Nanobody design against the sulfur relay protein TusB/DsrH

The target is TusB/DsrH, a sulfur relay protein from Halieaceae, and the sequence used may be a single domain of it. The binder is a nanobody (VHH).

Target sequence: MLLHTLNAGSSTDSFRDCLRSSQSGDAIVLLGDGVYCALANSAARQALDDCPARLLALASDVFAAGIADRVGDVALIDMDAFVALSEFYPRQLAWY

Starting nanobody: EVQLVESGGGLVQAGGSLRLSCVASGITLEDDIMAWYRQPPGNERDWVATILRGGTSAADSVKGRFTVSRDNAKNTLYLQMNSLEPEDTATYYCWDIDDNIWGQGTLVTVSS

Predicted complex (target, then binder):
Amino acid sequence: MLLHTLNAGSSTDSFRDCLRSSQSGDAIVLLGDGVYCALANSAARQALDDCPARLLALASDVFAAGIADRVGDVALIDMDAFVALSEFYPRQLAWY
Amino acid sequence: EVQLVESGGGLVQAGGSLRLSCVASGITLEDDIMAWYRQPPGNERDWVATILRGGTSAADSVKGRFTVSRDNAKNTLYLQMNSLEPEDTATYYCWDIDDNIWGQGTLVTVSS
């Protein structure tokens, strides 16, 4: 079980490699520039929704990007909840 | 087969309190990531709060006023809403993120 953090836009190799590496039981947390991948009705969002990993986004970064009303039904967590989530994953991969 | 049913909504005066409940059947909520969302009249759904094993988070607009919790023995998610303001008026939904199940919603109306 891996926790993926994705801090890269959908046109990057990091985005593609993150999705290709993900497996059932993994989680992907979007943060930084990665939050734009959650935009509703985007090709990036559809690829993430088709991915076997659960999808979350860091609330502070979504709000800072000004897209909170455009990401649809994506699970949002704050930093404290993100730290708590990370404690249940034995390994973490950072994609940037 | 899996249902989430919200209750506890209603009409309340500004400054008042309500506790919303979300009862699950067909699954155990114990370790699931769960959230509350709200939809103000004529607007998009807004994130309110998230609960996961080991922690909770809440939107800045409700921090300090709203508390999400769960009672595993009752298989129930709660939202305690204090110091309610008219802008809190919305239909409130619970969402089980792990199973991708939404409840039907419960209406909260806060009058001035």

The site on the target includes strand residues R54 to L56 and A75 to I77, loop residues D73, V74 and D78, and helix residues A59, F63, A81, A84, L85 and F88. Numbering runs sequentially along each chain, without an antibody scheme, and residues belong to the nanobody unless marked as the target's. All structures and binding effects described here are computed, not measured.

At the start, framework Y37 and CDR2 residues T50 and S57 hydrogen bond to the target's backbone at V74, L76 and D78, respectively. Framework W47 rests on target A59, F63 and L76, while R45 forms a salt bridge with target D73. Each design makes one change to the template, meaning the best sequence so far.

Design 1. D98W is predicted to bind more weakly than the template, here the starting nanobody. D98, in CDR3, forms a salt bridge with target R54. Tryptophan offers a large ring but no negative charge, and the complex can no longer be modelled reliably. Losing the charge pair is the likely cost.

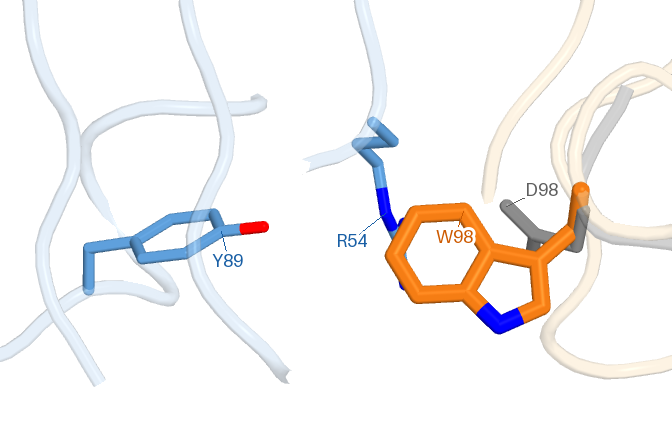
D98W overlaid on the template's pose near target R54 and Y89, with the old side chain gray, the new one orange and target residues blue. In every panel, a dashed line is a polar contact in that particular model; only those that persist from model to model count as bonds in the text.

Design 2. D98Y also reduces predicted binding. Tyrosine could in principle stack against an arginine or hydrogen bond to it, but no dependable pose emerges. An aromatic ring seems a poor substitute for the carboxylate facing target R54.

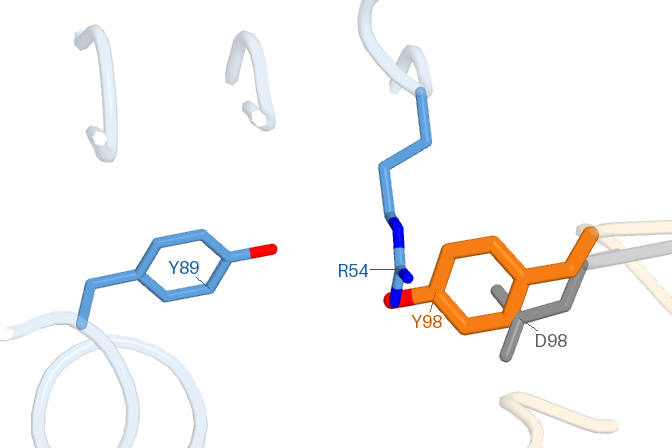
D98Y overlaid on the template's pose, with target R54 and Y89.

Design 3. Carrying I97L, the nanobody is expected to attach much more firmly. In CDR3, I97 sits against target A75, whereas leucine only grazes target L55 and A75. Over in CDR2, L52 gains contact with target L85. The local contacts do not explain so large a gain, though moving the side chain's branch away from the backbone may let the whole interface settle better. I97L enters the template.

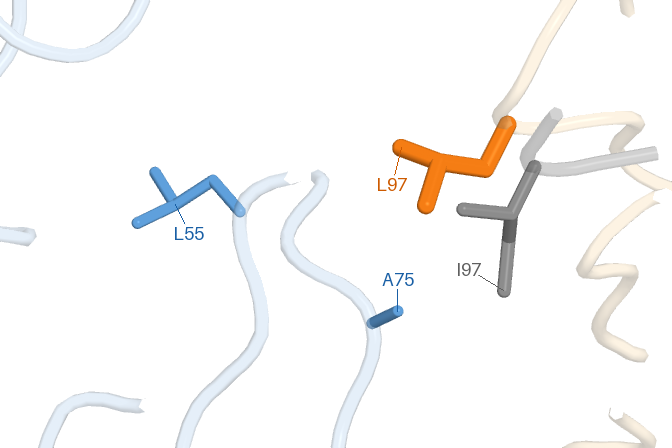
I97L with target L55 and A75.

Design 4. R53Y pushes predicted binding downward. R53, in CDR2, lies against target F88, and tyrosine keeps that contact while adding target L85. The extra contact does not pay off, perhaps because a rigid, neutral ring fits here less well than arginine's flexible, charged chain.

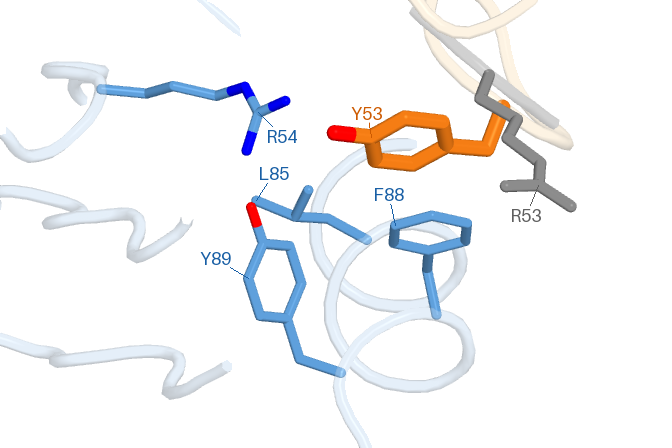
R53Y with target R54, L85, F88 and Y89.

Design 5. G54A is far weaker than the template in the prediction. This CDR2 glycine just brushes target A84 and F88, and the added methyl group presses on both. The loop may need to pass very close to the target helix, or to adopt a backbone shape that favors glycine.

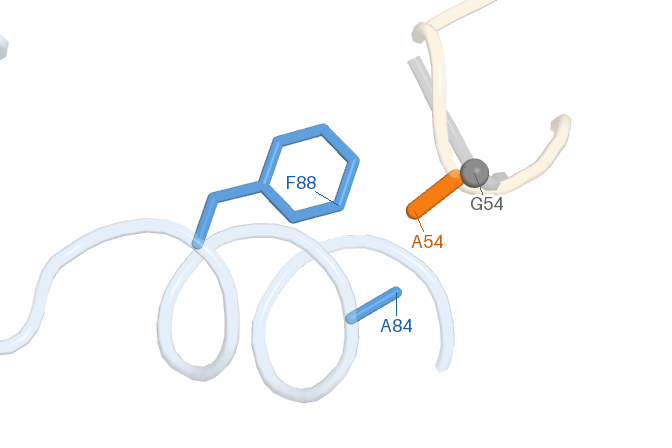
G54A with target A84 and F88.

Design 6. D98N sharply reduces predicted binding. Asparagine is nearly the size and shape of aspartate but cannot form the salt bridge with target R54, and the pose becomes uncertain. Together with the two aromatic changes, this points to the negative charge as the feature that matters.

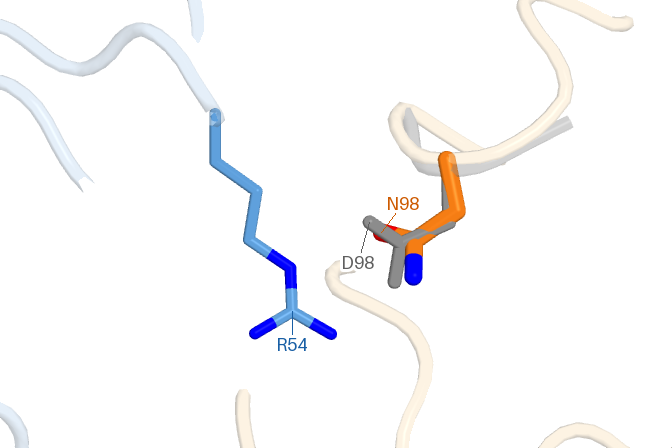
D98N overlaid on the template's pose, with target R54.

Design 7. With T56A, the nanobody is expected to attach about as firmly as before. Threonine and alanine at this CDR2 position both make only glancing contact with target D78 and A81, so threonine's hydroxyl and methyl groups appear to add little. The template keeps T56.

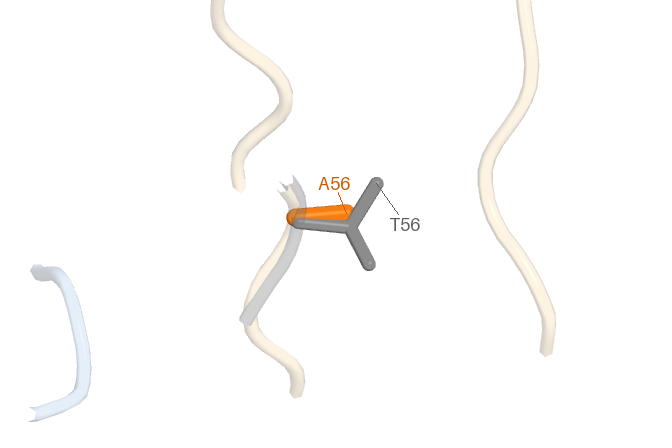
T56A, with no target residue near enough to be drawn.

Design 8. R53E drives predicted binding far downward. Glutamate replaces the arginine lying on target F88, and no reliable pose remains. An aromatic face generally suits a positive side chain better than a negative one, and the shorter glutamate also offers less surface to pack against it.

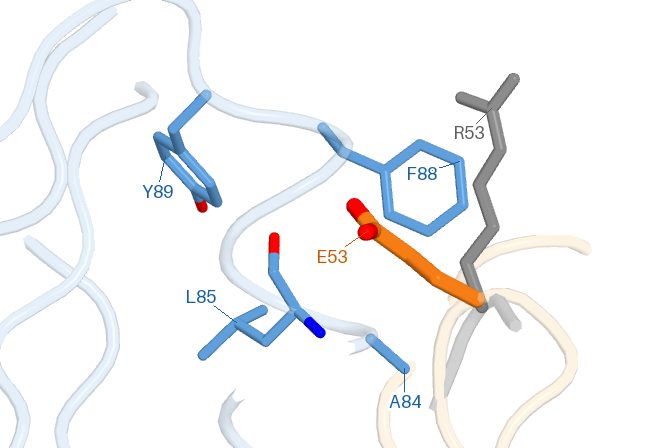
R53E overlaid on the template's pose, with target A84, L85, F88 and Y89.

Design 9. G55Y gives much weaker computed binding than the template. G55, in CDR2, lightly touches target A84, and tyrosine makes fuller contact with it. As at position 54, that contact probably cannot make up for crowding the loop or restricting its backbone.

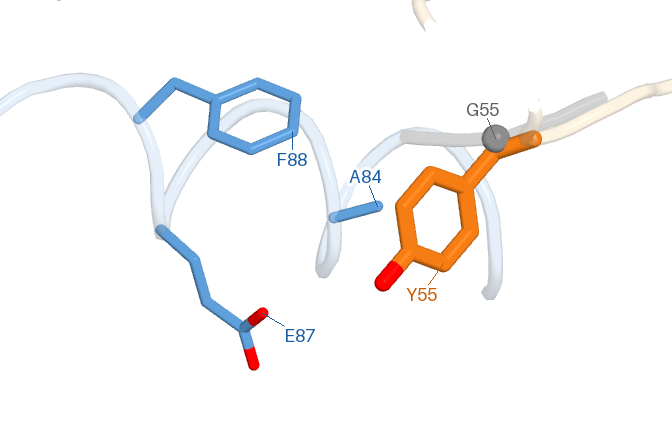
G55Y with target A84, E87 and F88.

Design 10. W95P greatly reduces predicted binding. W95, in CDR3, spreads its ring over target D73, V74 and A75, and with proline the binding arrangement is unresolved. Proline removes that broad surface and may also distort the strand leading into CDR3. This design cannot separate the two effects.

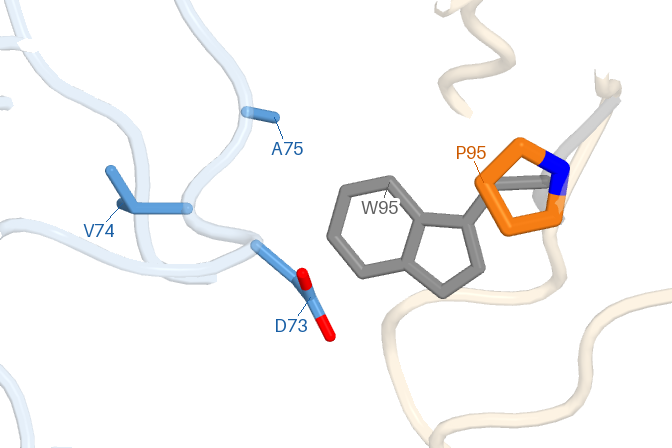
W95P with target D73, V74 and A75.

Design 11. Carrying I33M, the nanobody is expected to hold the target less firmly. I33, in CDR1, rests on target L56, but methionine contacts target L85 instead, and the nanobody docks differently. The compact, branched isoleucine may help fix the orientation in a way that a longer, flexible chain does not.

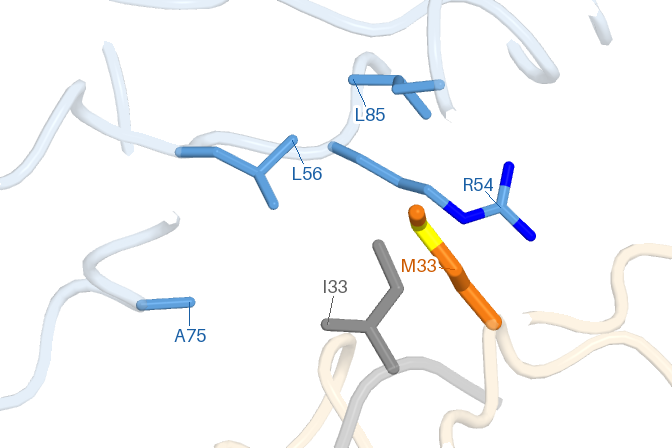
I33M with target R54, L56, A75 and L85.

Design 12. G54S sends predicted binding steeply downward. Serine replaces the glycine that skims target A84 and F88, and the model loses a dependable pose. With a small polar and a small nonpolar replacement both faring badly, the problem seems to be having any side chain here.

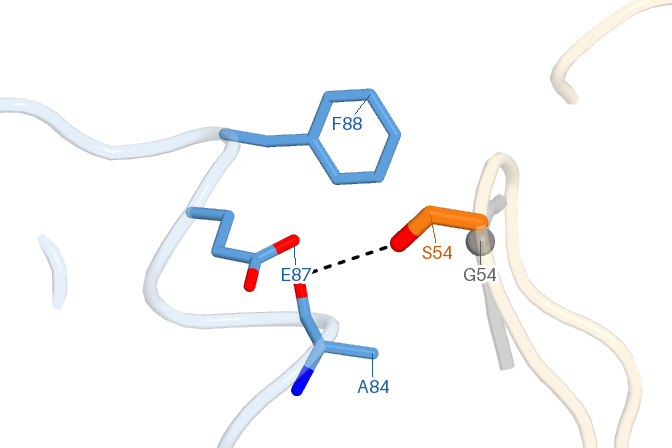
G54S with target A84, E87 and F88.

Design 13. S57E is predicted to be far weaker than the template. S57, in CDR2, nestles against target I77 and D78 and hydrogen bonds to both the backbone and the side chain of that aspartate. With glutamate the pose is uncertain. A longer, negative side chain would plausibly crowd this spot and repel target D78.

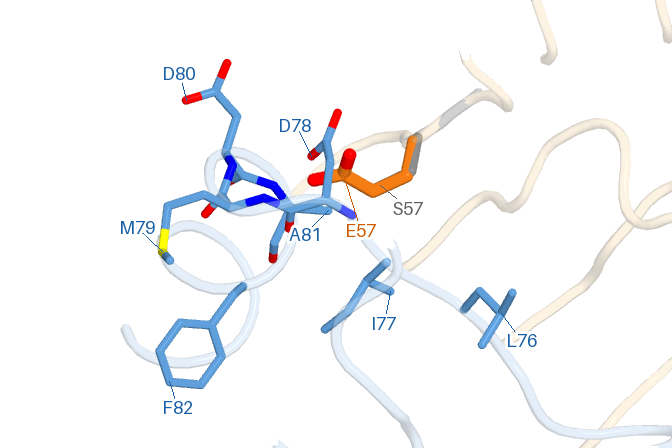
S57E overlaid on the template's pose, with target residues L76 through F82, including D78.

Design 14. N100K improves predicted binding. Neither asparagine nor lysine at this CDR3 position keeps a steady contact with the target. Elsewhere, I33 gains contact with target R54, while R45 loses its salt bridge to target D73. The benefit seems indirect, and the contacts do not establish its cause. N100K joins I97L in the template.

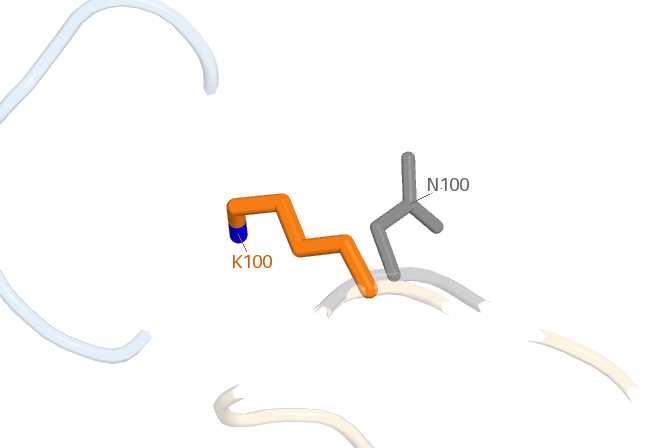
N100K, with no target residue near enough to be drawn.

Design 15. Carrying R53Y, now alongside K100, the nanobody is expected to attach far less firmly. Arginine's contact with target F88 expands to tyrosine contacts with target L85, F88 and Y89, and framework K63 gains a salt bridge to target D78. These additions do not explain the drop, but tyrosine now ranks below arginine on two templates.

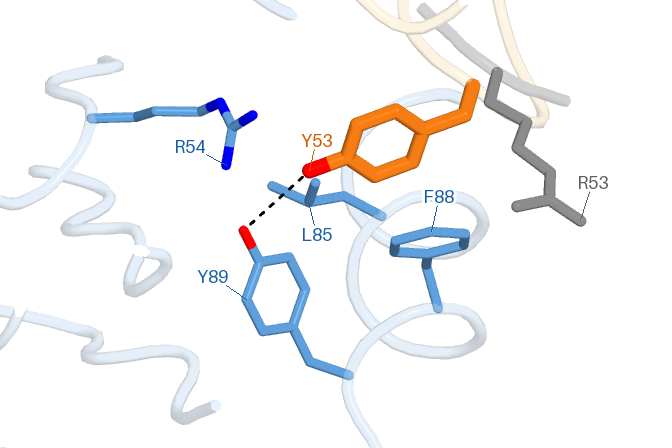
R53Y with target R54, L85, F88 and Y89.

Design 16. G55K pushes predicted binding well downward. A long, charged side chain replaces the glycine that brushes target A84, and no trustworthy pose results. Lysine and tyrosine differ greatly in chemistry, so their shared penalty suggests a need for glycine's small size or backbone freedom.

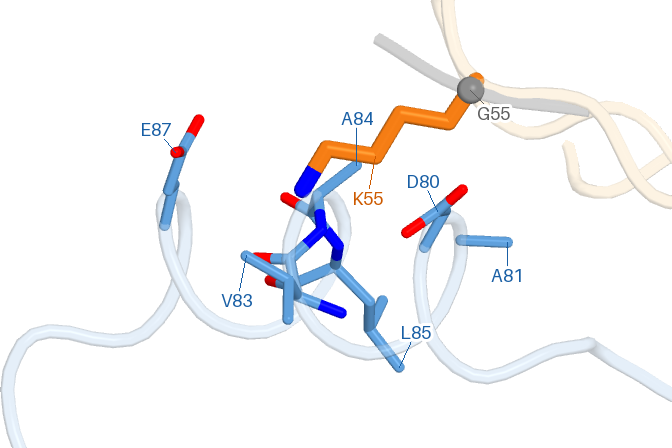
G55K overlaid on the template's pose, with target D80, A81, V83, A84, L85 and E87.

Design 17. I33S is much weaker than the template in the calculation. I33 now lies against both target R54 and L56, and with serine the nanobody has no well-defined placement. A short, polar side chain probably leaves this packing space unfilled.

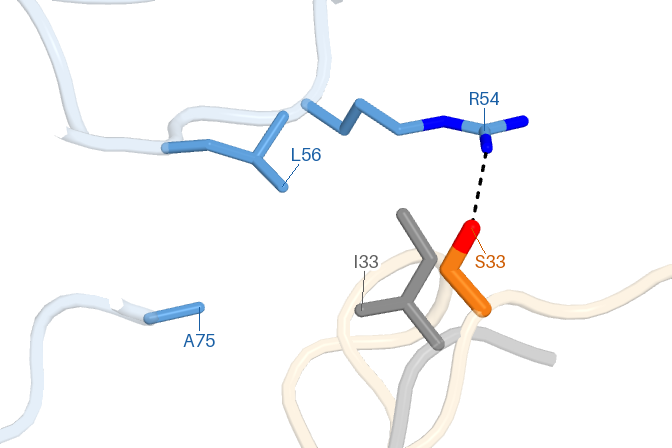
I33S with target R54, L56 and A75.

Design 18. L52V improves predicted binding. At this CDR2 position, valine keeps the contact that leucine makes with target L85, and nearby T50 gains contact with target I77. Trimming one carbon may let CDR2 sit closer to the target while preserving the hydrophobic contact. L52V is added to the template.

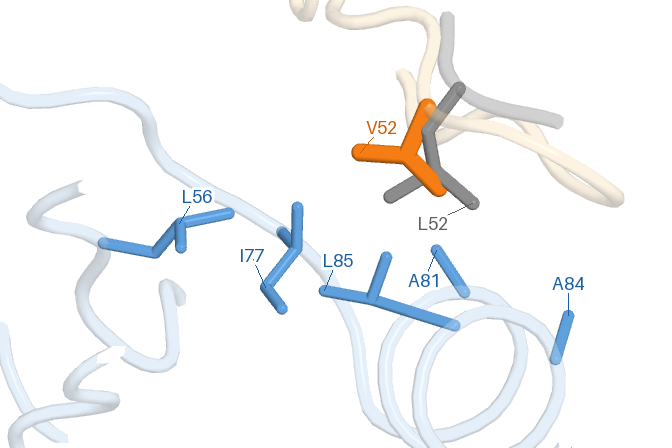
L52V with target L56, I77, A81, A84 and L85.

Design 19. With I33Y, the nanobody is expected to attach much less firmly. Tyrosine retains isoleucine's contacts with target R54 and L56, reaches target L85 and hydrogen bonds to target Y89. In addition, L97 meets target L56, and K100 hydrogen bonds to the backbone of target D49. The contacts alone do not account for the loss. Taken with methionine and serine, the result suggests that this space is matched to isoleucine's size and shape.

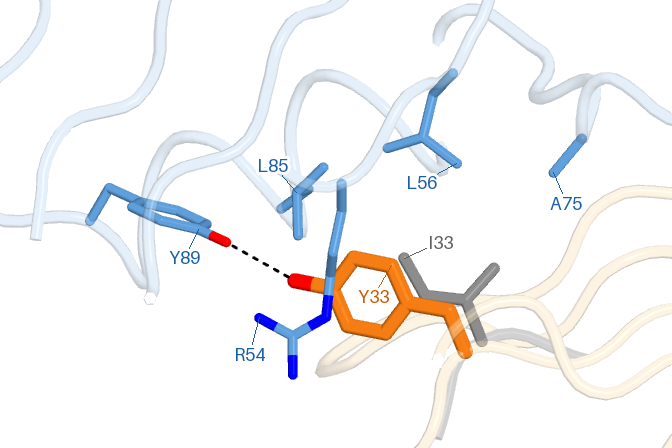
I33Y with target R54, L56, A75, L85 and Y89.

The best design overall is design 18, which combines I97L, N100K and L52V. Its interface is modelled with confidence, and its predicted binding is far stronger than that of the starting nanobody.

Final nanobody: EVQLVESGGGLVQAGGSLRLSCVASGITLEDDIMAWYRQPPGNERDWVATIVRGGTSAADSVKGRFTVSRDNAKNTLYLQMNSLEPEDTATYYCWDLDDKIWGQGTLVTVSS

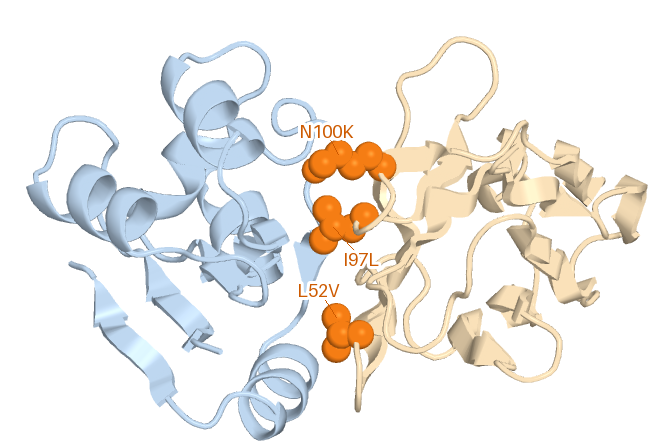
The whole final complex, with the target pale blue, the nanobody pale orange and the side chains that differ from the start as orange spheres.

Against this target, the predictions favor a close fit made with modest side chains, supported by a salt bridge. Target R54 is best met by the negative charge of D98, with I33 and L97 packed against it and I33 also covering target L56. Along the target helix, the preference is for a compact hydrophobic V52 against target L85, arginine at 53 against target F88, and glycines at 54 and 55. The small, hydrogen-bonding S57 suits target D78, and the broad ring of W95 lies on target D73. Lysine is favored over asparagine at 100 despite making no steady contact, while position 56 accepts alanine with little effect.

The final model also relies on hydrogen bonds from Y37 and T50 to the target backbone, on W47 against target A59, F63 and L76, and on W102 against target D73. None of these positions is varied, so their individual importance is untested.

The predictions argue against neutralizing position 98, placing glutamate at 53 or 57, adding side chains at 54 or 55, and putting proline at 95. They also disfavor lengthening or shrinking I33, and tyrosine at either 33 or 53. On this surface, a larger side chain often touches more of the target while lowering predicted binding.